Target sequence (a DUF3892 domain-containing protein from Pedobacter): MAFEVQIMCVNKTTKPDPHKRISSIGGEHKGKKWHISVETAIRGIEAGHWEFYTLVNDQKRYVEIAVSTQGNKYLATSDSADTLDLIGLENCTVHD

Starting sequence (a 71-residue minibinder): QPVTEEDFRRVRRYFRLLTEYYNNGRDSEAIRRILRELDRMIERFRAFASDDPEAREYYEELKFFKIIFAN

The predicted pose of the binder on its target:
């Protein structure tokens, strides 16, 4: 069973492609701040180390790996082919 | 000493072993030994994180892994 971790923040790029707009994800797990790149997050999901979810307006949604038409992997929520829940999160304050 | 490709392979092996042990519910001396090795790897990768982007990536991954597995 993989550990479930809530994504609470993201950092964004200026790229117009929404599939490449998020560069990293972060949050707080049992009182400790964390922040990792999307590439690291995907690697661990594929290896079964962890899984992620968002909690927006009391709606829990699991995060999945999606593949763009160009073959690039990205993070999306289970109820959407889009990254809207993730893009709507606040920016990470990464100075710990 | 700089971080080597062998160091990166060891980190991935330790992630796999810890994931397997936690999923199977085993609590053993091997888990404690691996966690101590992860602490040493964290400090080793931290020393090079500002100069080597790959070392920084693994340093952040090791810290995150320890947060989720050690709690």
């Amino acid at each position: 069973m993989a550990f479930e971790v809530q994504i609470m923040c993201v950092n964004k790029t200026t790229k117009p492609d929404p599939h490449k707009r998020i560069s990293s994800i972060g949050g707080e797990h049992k009182g400790k701040k964390w922040h990792i790149s999307v590439e690291t997050a995907i690697r661990g999901i594929e290896a079964g180390h962890w899984e992620f979810y968002t909690l927006v307006n009391d709606q829990k949604r699991y995060v999945e790996i999606a593949v763009s038409t160009q073959g690039n992997k990205y993070l999306a929520t289970s109820d959407s082919a889009d990254t809207l829940d993730l893009i709507g999160l606040e920016n990470c304050t990464v100075h710990d | 000493q700089p971080v080597t490709e062998e160091d990166f392979r060891r980190v991935r092996r330790y992630f796999r072993l810890l994931t397997e042990y936690y999923n199977n519910g085993r609590d053993s001396e091997a888990i404690r030994r691996i966690l101590r090795e992860l602490d040493r790897m964290i400090e080793r990768f931290r020393a090079f994180a500002s100069d080597d982007p790959e070392a920084r990536e693994y340093y952040e991954e090791l810290k995150f892994f320890k947060i989720i597995f050690a709690n």

The site on the target centered on a nonpolar patch of strand residues: Phe3, Val5, Trp34, Ile36, Trp50 and Phe52. Around it lay Met1 and His49 in loops, the polar residues His29, Lys32 and Ser37, and a helix bearing Thr40 and Arg43. The binder covered the patch with its third helix, while its first helix reached Met1, Phe3 and His49. All structures and outcomes described here were computed, with predicted complexes assessed at the interface, and none was measured. Each candidate was made from, and compared with, the best design up to that point, called the template.

Y22H replaced a tyrosine in the binder's first helix that lay against target Phe3. The candidate outperformed the starting design in silico and became the template. His22 kept the Phe3 contact and added a hydrogen bond to the backbone of target Met1. The smaller ring probably placed a polar nitrogen within reach of that backbone while still offering Phe3 a flat face.

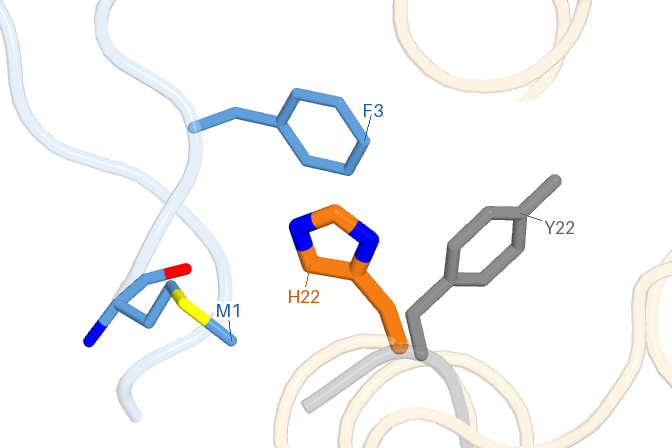
Y22H beside target Met1 and Phe3, with the old side chain in gray, the new one in orange and target residues in blue. Dashes in these pictures mark polar contacts in a single prediction; the text follows the consensus of the predictions, so the two can differ.

T19N altered a first-helix threonine that touched and hydrogen-bonded to target His49. Predicted binding was reduced. Asn19 met target Phe3 instead, and binder Phe65 also shifted from His49 to Phe3. Threonine's hydroxyl and methyl groups seemed better matched to His49 than the longer amide.

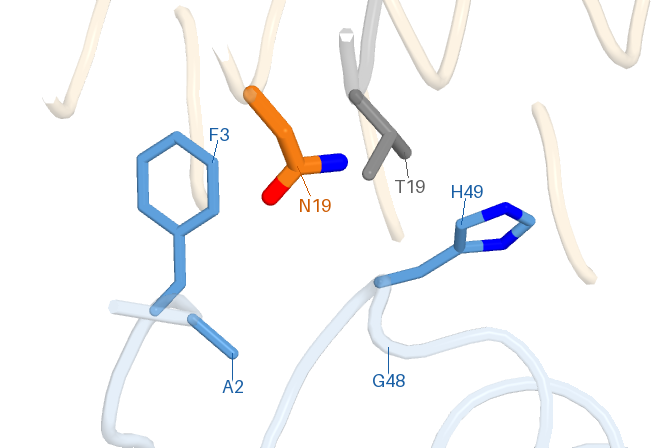
T19N near target Phe3 and His49.

I68L changed a third-helix isoleucine that rested on target Phe3. The replacement was predicted to be advantageous and was kept. Leu68 reached target His29 and Trp50 as well as Phe3, and binder Glu60 gained a hydrogen bond to the backbone of target Ser37. Leucine branches farther from the main chain, which may have let it fill this space better.

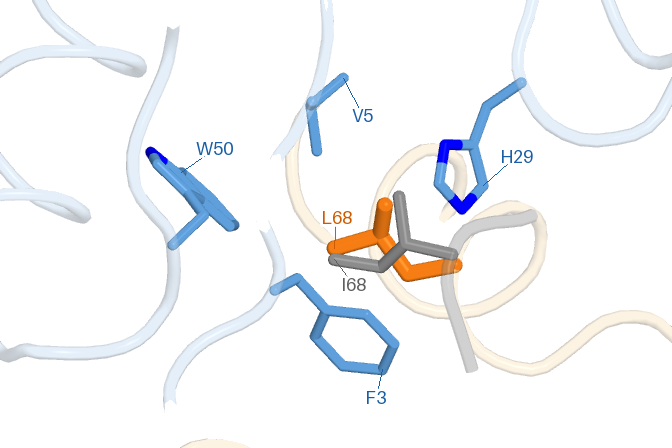
I68L among target Phe3, Val5, His29 and Trp50.

H22K exchanged the binder histidine that bridged target Phe3 and the Met1 backbone. This candidate scored far below the template. Lys22 still touched Phe3 but made no hydrogen bond to Met1. A flexible, charged chain was presumably a poor substitute for a rigid ring next to an aromatic partner.

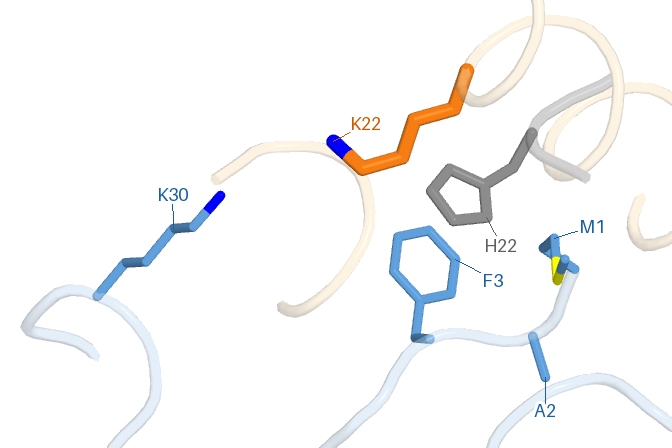
H22K near target Met1, Ala2 and Phe3.

N23W+F65Q replaced binder Asn23, which touched target Met1, and binder Phe65, which lay against target His49 and Trp50. The pair was predicted to destabilize the complex severely, and the binder could not be placed reliably. Added bulk near the target's N-terminus or the loss of an aromatic partner for Trp50 could have been responsible; the two were not separated.

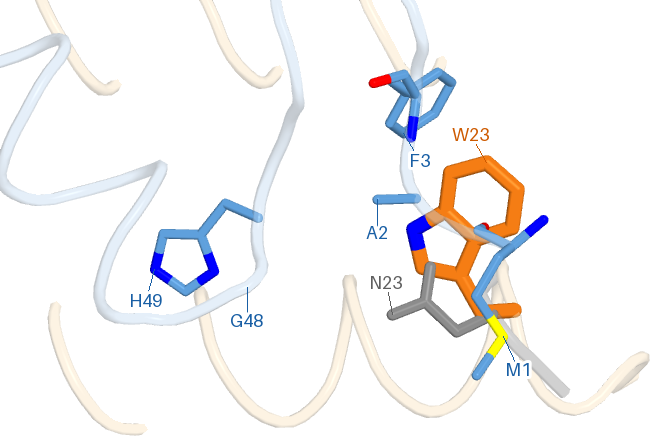
N23W, with the variant overlaid on the template's pose, near target Met1, Ala2 and Phe3.

H22I again replaced the binder histidine contacting target Met1 and Phe3. It underperformed by a wide margin in silico. Ile22 touched target Ala2, Phe3 and His49, but its side chain could not form a hydrogen bond. Taken with the tyrosine and lysine results, this suggested that the position preferred a ring, ideally one that also bonded to the Met1 backbone.

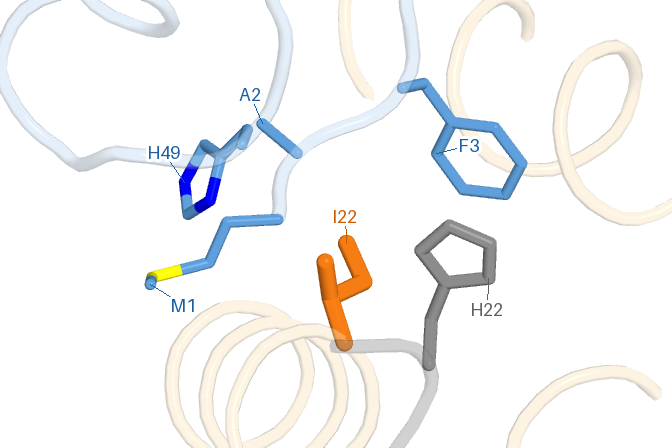
H22I among target Met1, Ala2, Phe3 and His49.

F64V shortened the third-helix phenylalanine seated among target Val5, Trp34, Ile36, Trp50 and Phe52. The candidate scored below the template. Of those partners, Val64 retained only Trp50. It probably left the nonpolar pocket underfilled, a loss that new contacts from binder Asn23 and Glu60 did not offset.

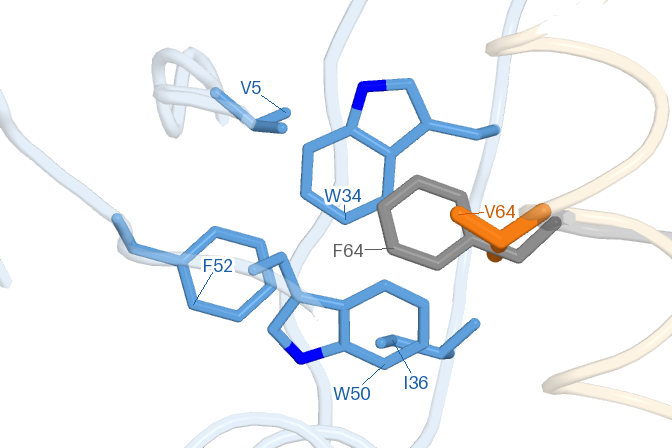
F64V facing target Val5, Trp34, Ile36, Trp50 and Phe52.

E61M removed a third-helix glutamate that formed a salt bridge with target Arg43 and touched Thr40 and Trp50. Predicted binding was greatly improved, and the candidate became the template. Met61 lay against Arg43 and Trp50, while binder Glu60 settled against target Ile36 and Thr40. A carboxylate beside the tryptophan may have cost more in lost hydration than its salt bridge returned, whereas methionine could pair with both the indole ring and the hydrocarbon part of the arginine.

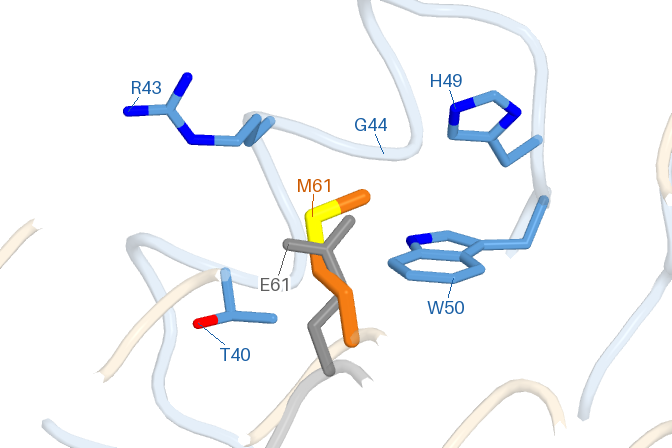
E61M near target Thr40, Arg43 and Trp50.

K63Q changed a third-helix lysine that had no persistent contact with the target. The replacement was predicted to be tolerated, scoring about level with the template, and was not adopted. Gln63 also stayed clear of the target, which probably explained why the lost charge mattered little.

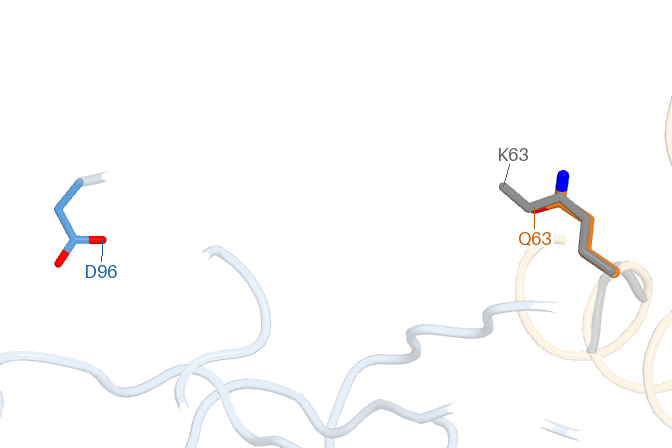
K63Q shown with target Asp96.

R26G+I67V combined a replacement at binder Arg26, a loop residue without lasting target contact, with one at binder Ile67, which touched target Trp34. The pair was predicted to stabilize the complex, and both replacements were carried forward. Gly26 remained outside the interface, while Val67 met target Lys32 as well as Trp34. The smaller side chain may have fitted this edge more closely, or glycine may have eased the loop, but neither was tested alone.

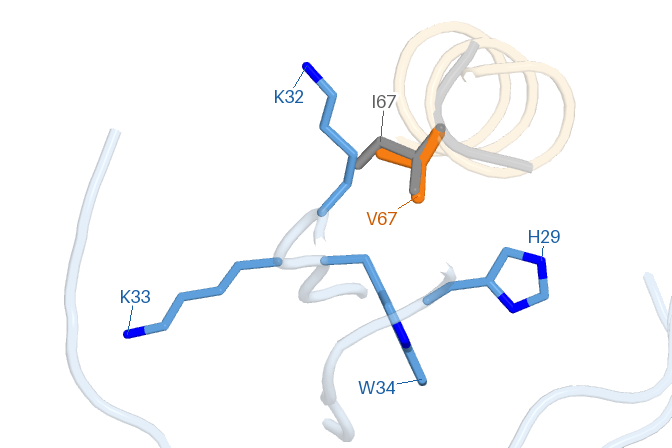
I67V beside target Lys32 and Trp34.

E60D shortened a third-helix glutamate that lay against target Ile36 and Thr40 and hydrogen-bonded to Thr40 and to both the side chain and backbone of Ser37. The candidate underperformed in silico. Asp60 only grazed Thr40, and the hydrogen bonds disappeared. Since the charge was unchanged, the position apparently needed glutamate's reach.

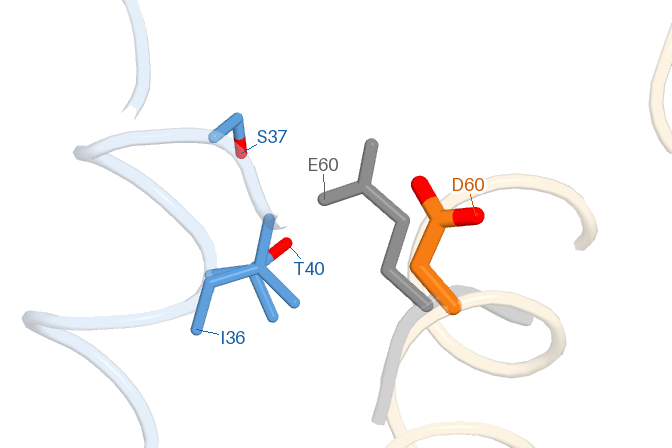
E60D near target Ile36, Ser37 and Thr40.

F64W+L68F enlarged binder Phe64, in the nonpolar pocket, and binder Leu68, which then touched target Phe3 and His29. The combination was predicted to be highly damaging. Trp64 kept the same pocket partners, and Phe68 added target Val5 and Trp34. However, binder Thr19 and His22 lost their hydrogen bonds to target His49 and Met1. The combined bulk may have pushed the first helix out of position, although neither replacement could be blamed individually.

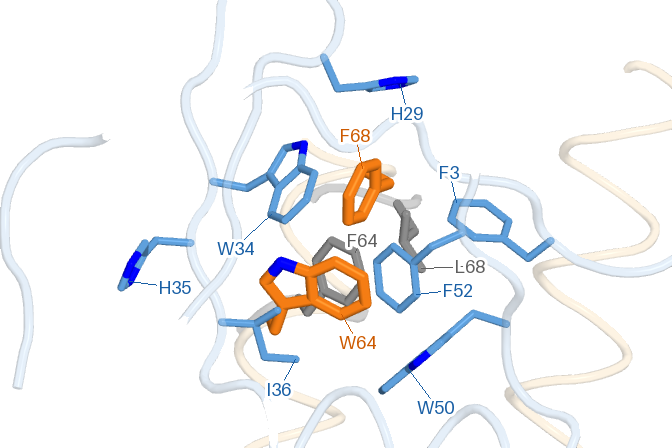
F64W+L68F among target Phe3, His29, Trp34, Ile36, Trp50 and Phe52.

F64V was then applied to the updated template, where binder Phe64 still spanned the pocket from target Val5 to Phe52. This time the candidate scored far below the template. Val64 reached only Ile36 and Trp50, and the hydrogen bonds from binder Thr19 and His22 were lost. Filling the pocket therefore seemed to help position the rest of the interface.

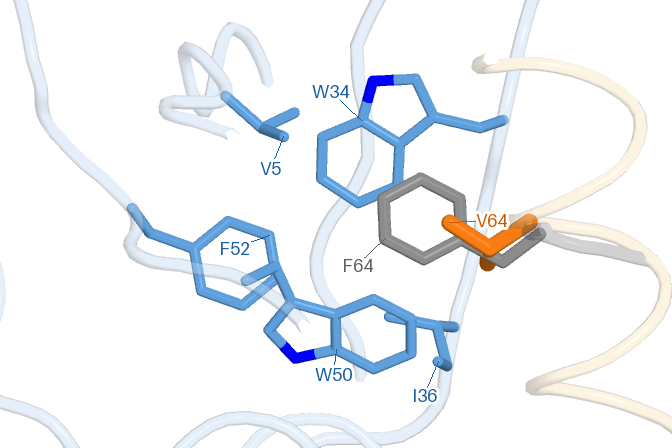
F64V on the updated template, facing target Val5, Trp34, Ile36, Trp50 and Phe52.

F64E put a carboxylate in place of the same pocket-filling binder phenylalanine. Predicted binding was sharply reduced, and no dependable binding arrangement emerged. Burying an unpaired charge among nonpolar side chains was probably costly, in addition to the loss of the ring.

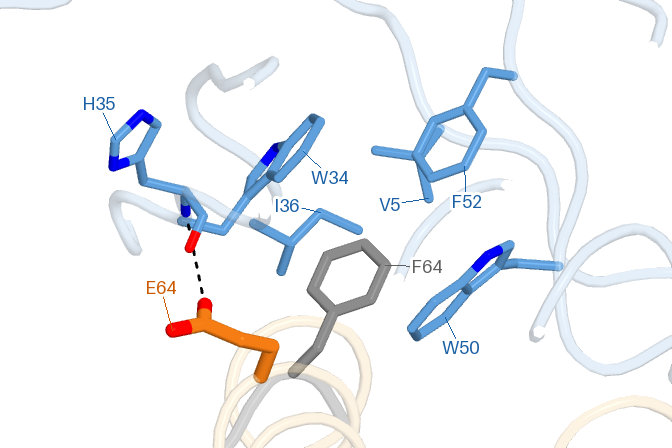
F64E near target Val5, Trp34, Ile36, Trp50 and Phe52.

F15L+M61I replaced binder Phe15, which rested against target His49, and binder Met61, which contacted target Arg43 and Trp50. The pair was predicted to destabilize the complex strongly. Leu15 made only glancing contact with His49, and Ile61 kept Trp50 but lost Arg43. Both new side chains were nonpolar, so shape and reach were the likely problem, though their separate effects remained unknown.

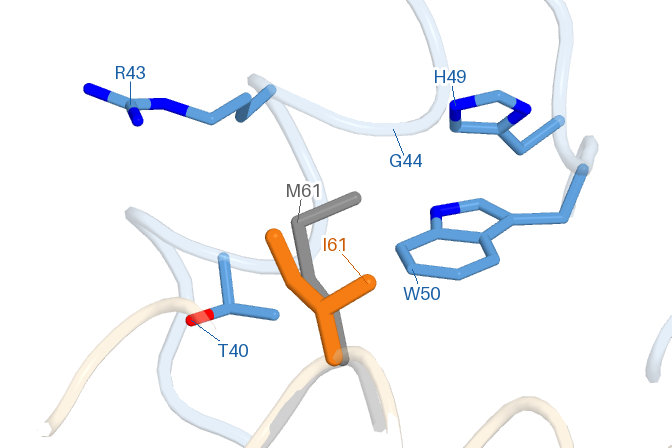
M61I near target Arg43 and Trp50.

F15Y+E60D added a hydroxyl to binder Phe15, next to target His49, and shortened binder Glu60, the partner of target Ile36, Ser37 and Thr40. The candidate underperformed badly in silico. Tyr15 stayed against His49, but Asp60 merely brushed Ile36, and binder Thr19 and His22 lost their hydrogen bonds. The drop exceeded that for E60D alone, suggesting that the hydroxyl added a penalty in this context, perhaps by disturbing the first helix.

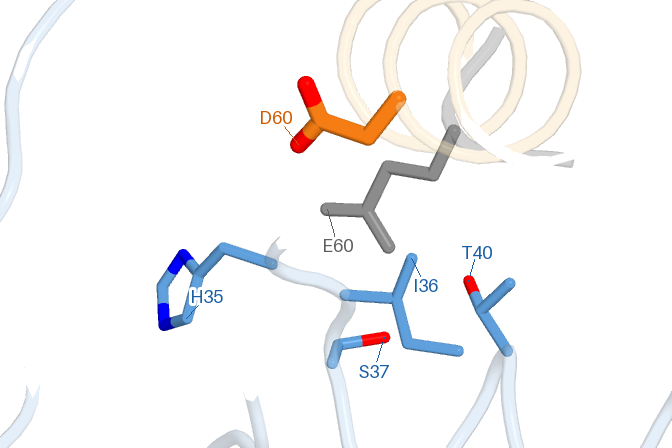
E60D, from F15Y+E60D, near target Ile36, Ser37 and Thr40.

The best design overall carried Y22H+R26G+E61M+I67V+I68L. It scored far above the starting design, and its interface was predicted with confidence.

Final sequence: QPVTEEDFRRVRRYFRLLTEYHNNGGDSEAIRRILRELDRMIERFRAFASDDPEAREYYEMLKFFKVLFAN

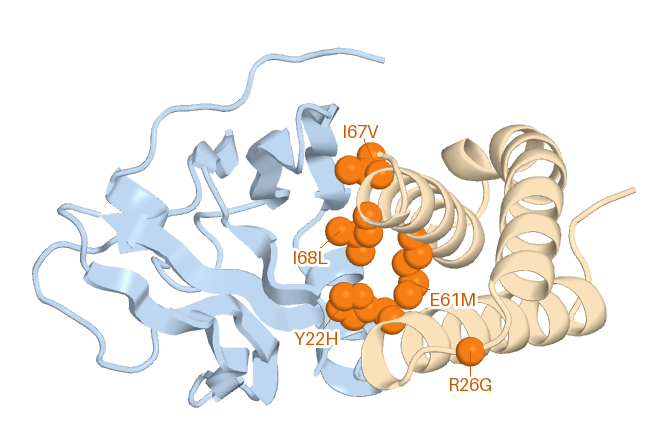
The final complex, with the target in pale blue, the binder in pale orange and the side chains that differ from the start as orange spheres.

Against this target, the predictions favored a nonpolar third-helix face anchored by binder Phe64 in the pocket formed by target Val5, Trp34, Ile36, Trp50 and Phe52. Beside it, they favored leucine at binder position 68, near target Phe3, and methionine at position 61, where nonpolar contact with target Arg43 and Trp50 was preferred to a salt bridge. Binder Phe15 and Phe65 supplied rings against target His49, and Val67 met target Lys32 and Trp34, although these positions were varied only in pairs. At the rim, the predictions favored hydrogen-bonding side chains of matching length: binder Glu60 for target Ser37 and Thr40, Thr19 for His49, and His22 for the Met1 backbone.

They disfavored a small or charged residue at binder position 64, enlarging positions 64 and 68 together, shortening Glu60, asparagine at position 19, and lysine or isoleucine at position 22. The paired replacements N23W+F65Q, F15L+M61I and F15Y+E60D were also predicted to be damaging.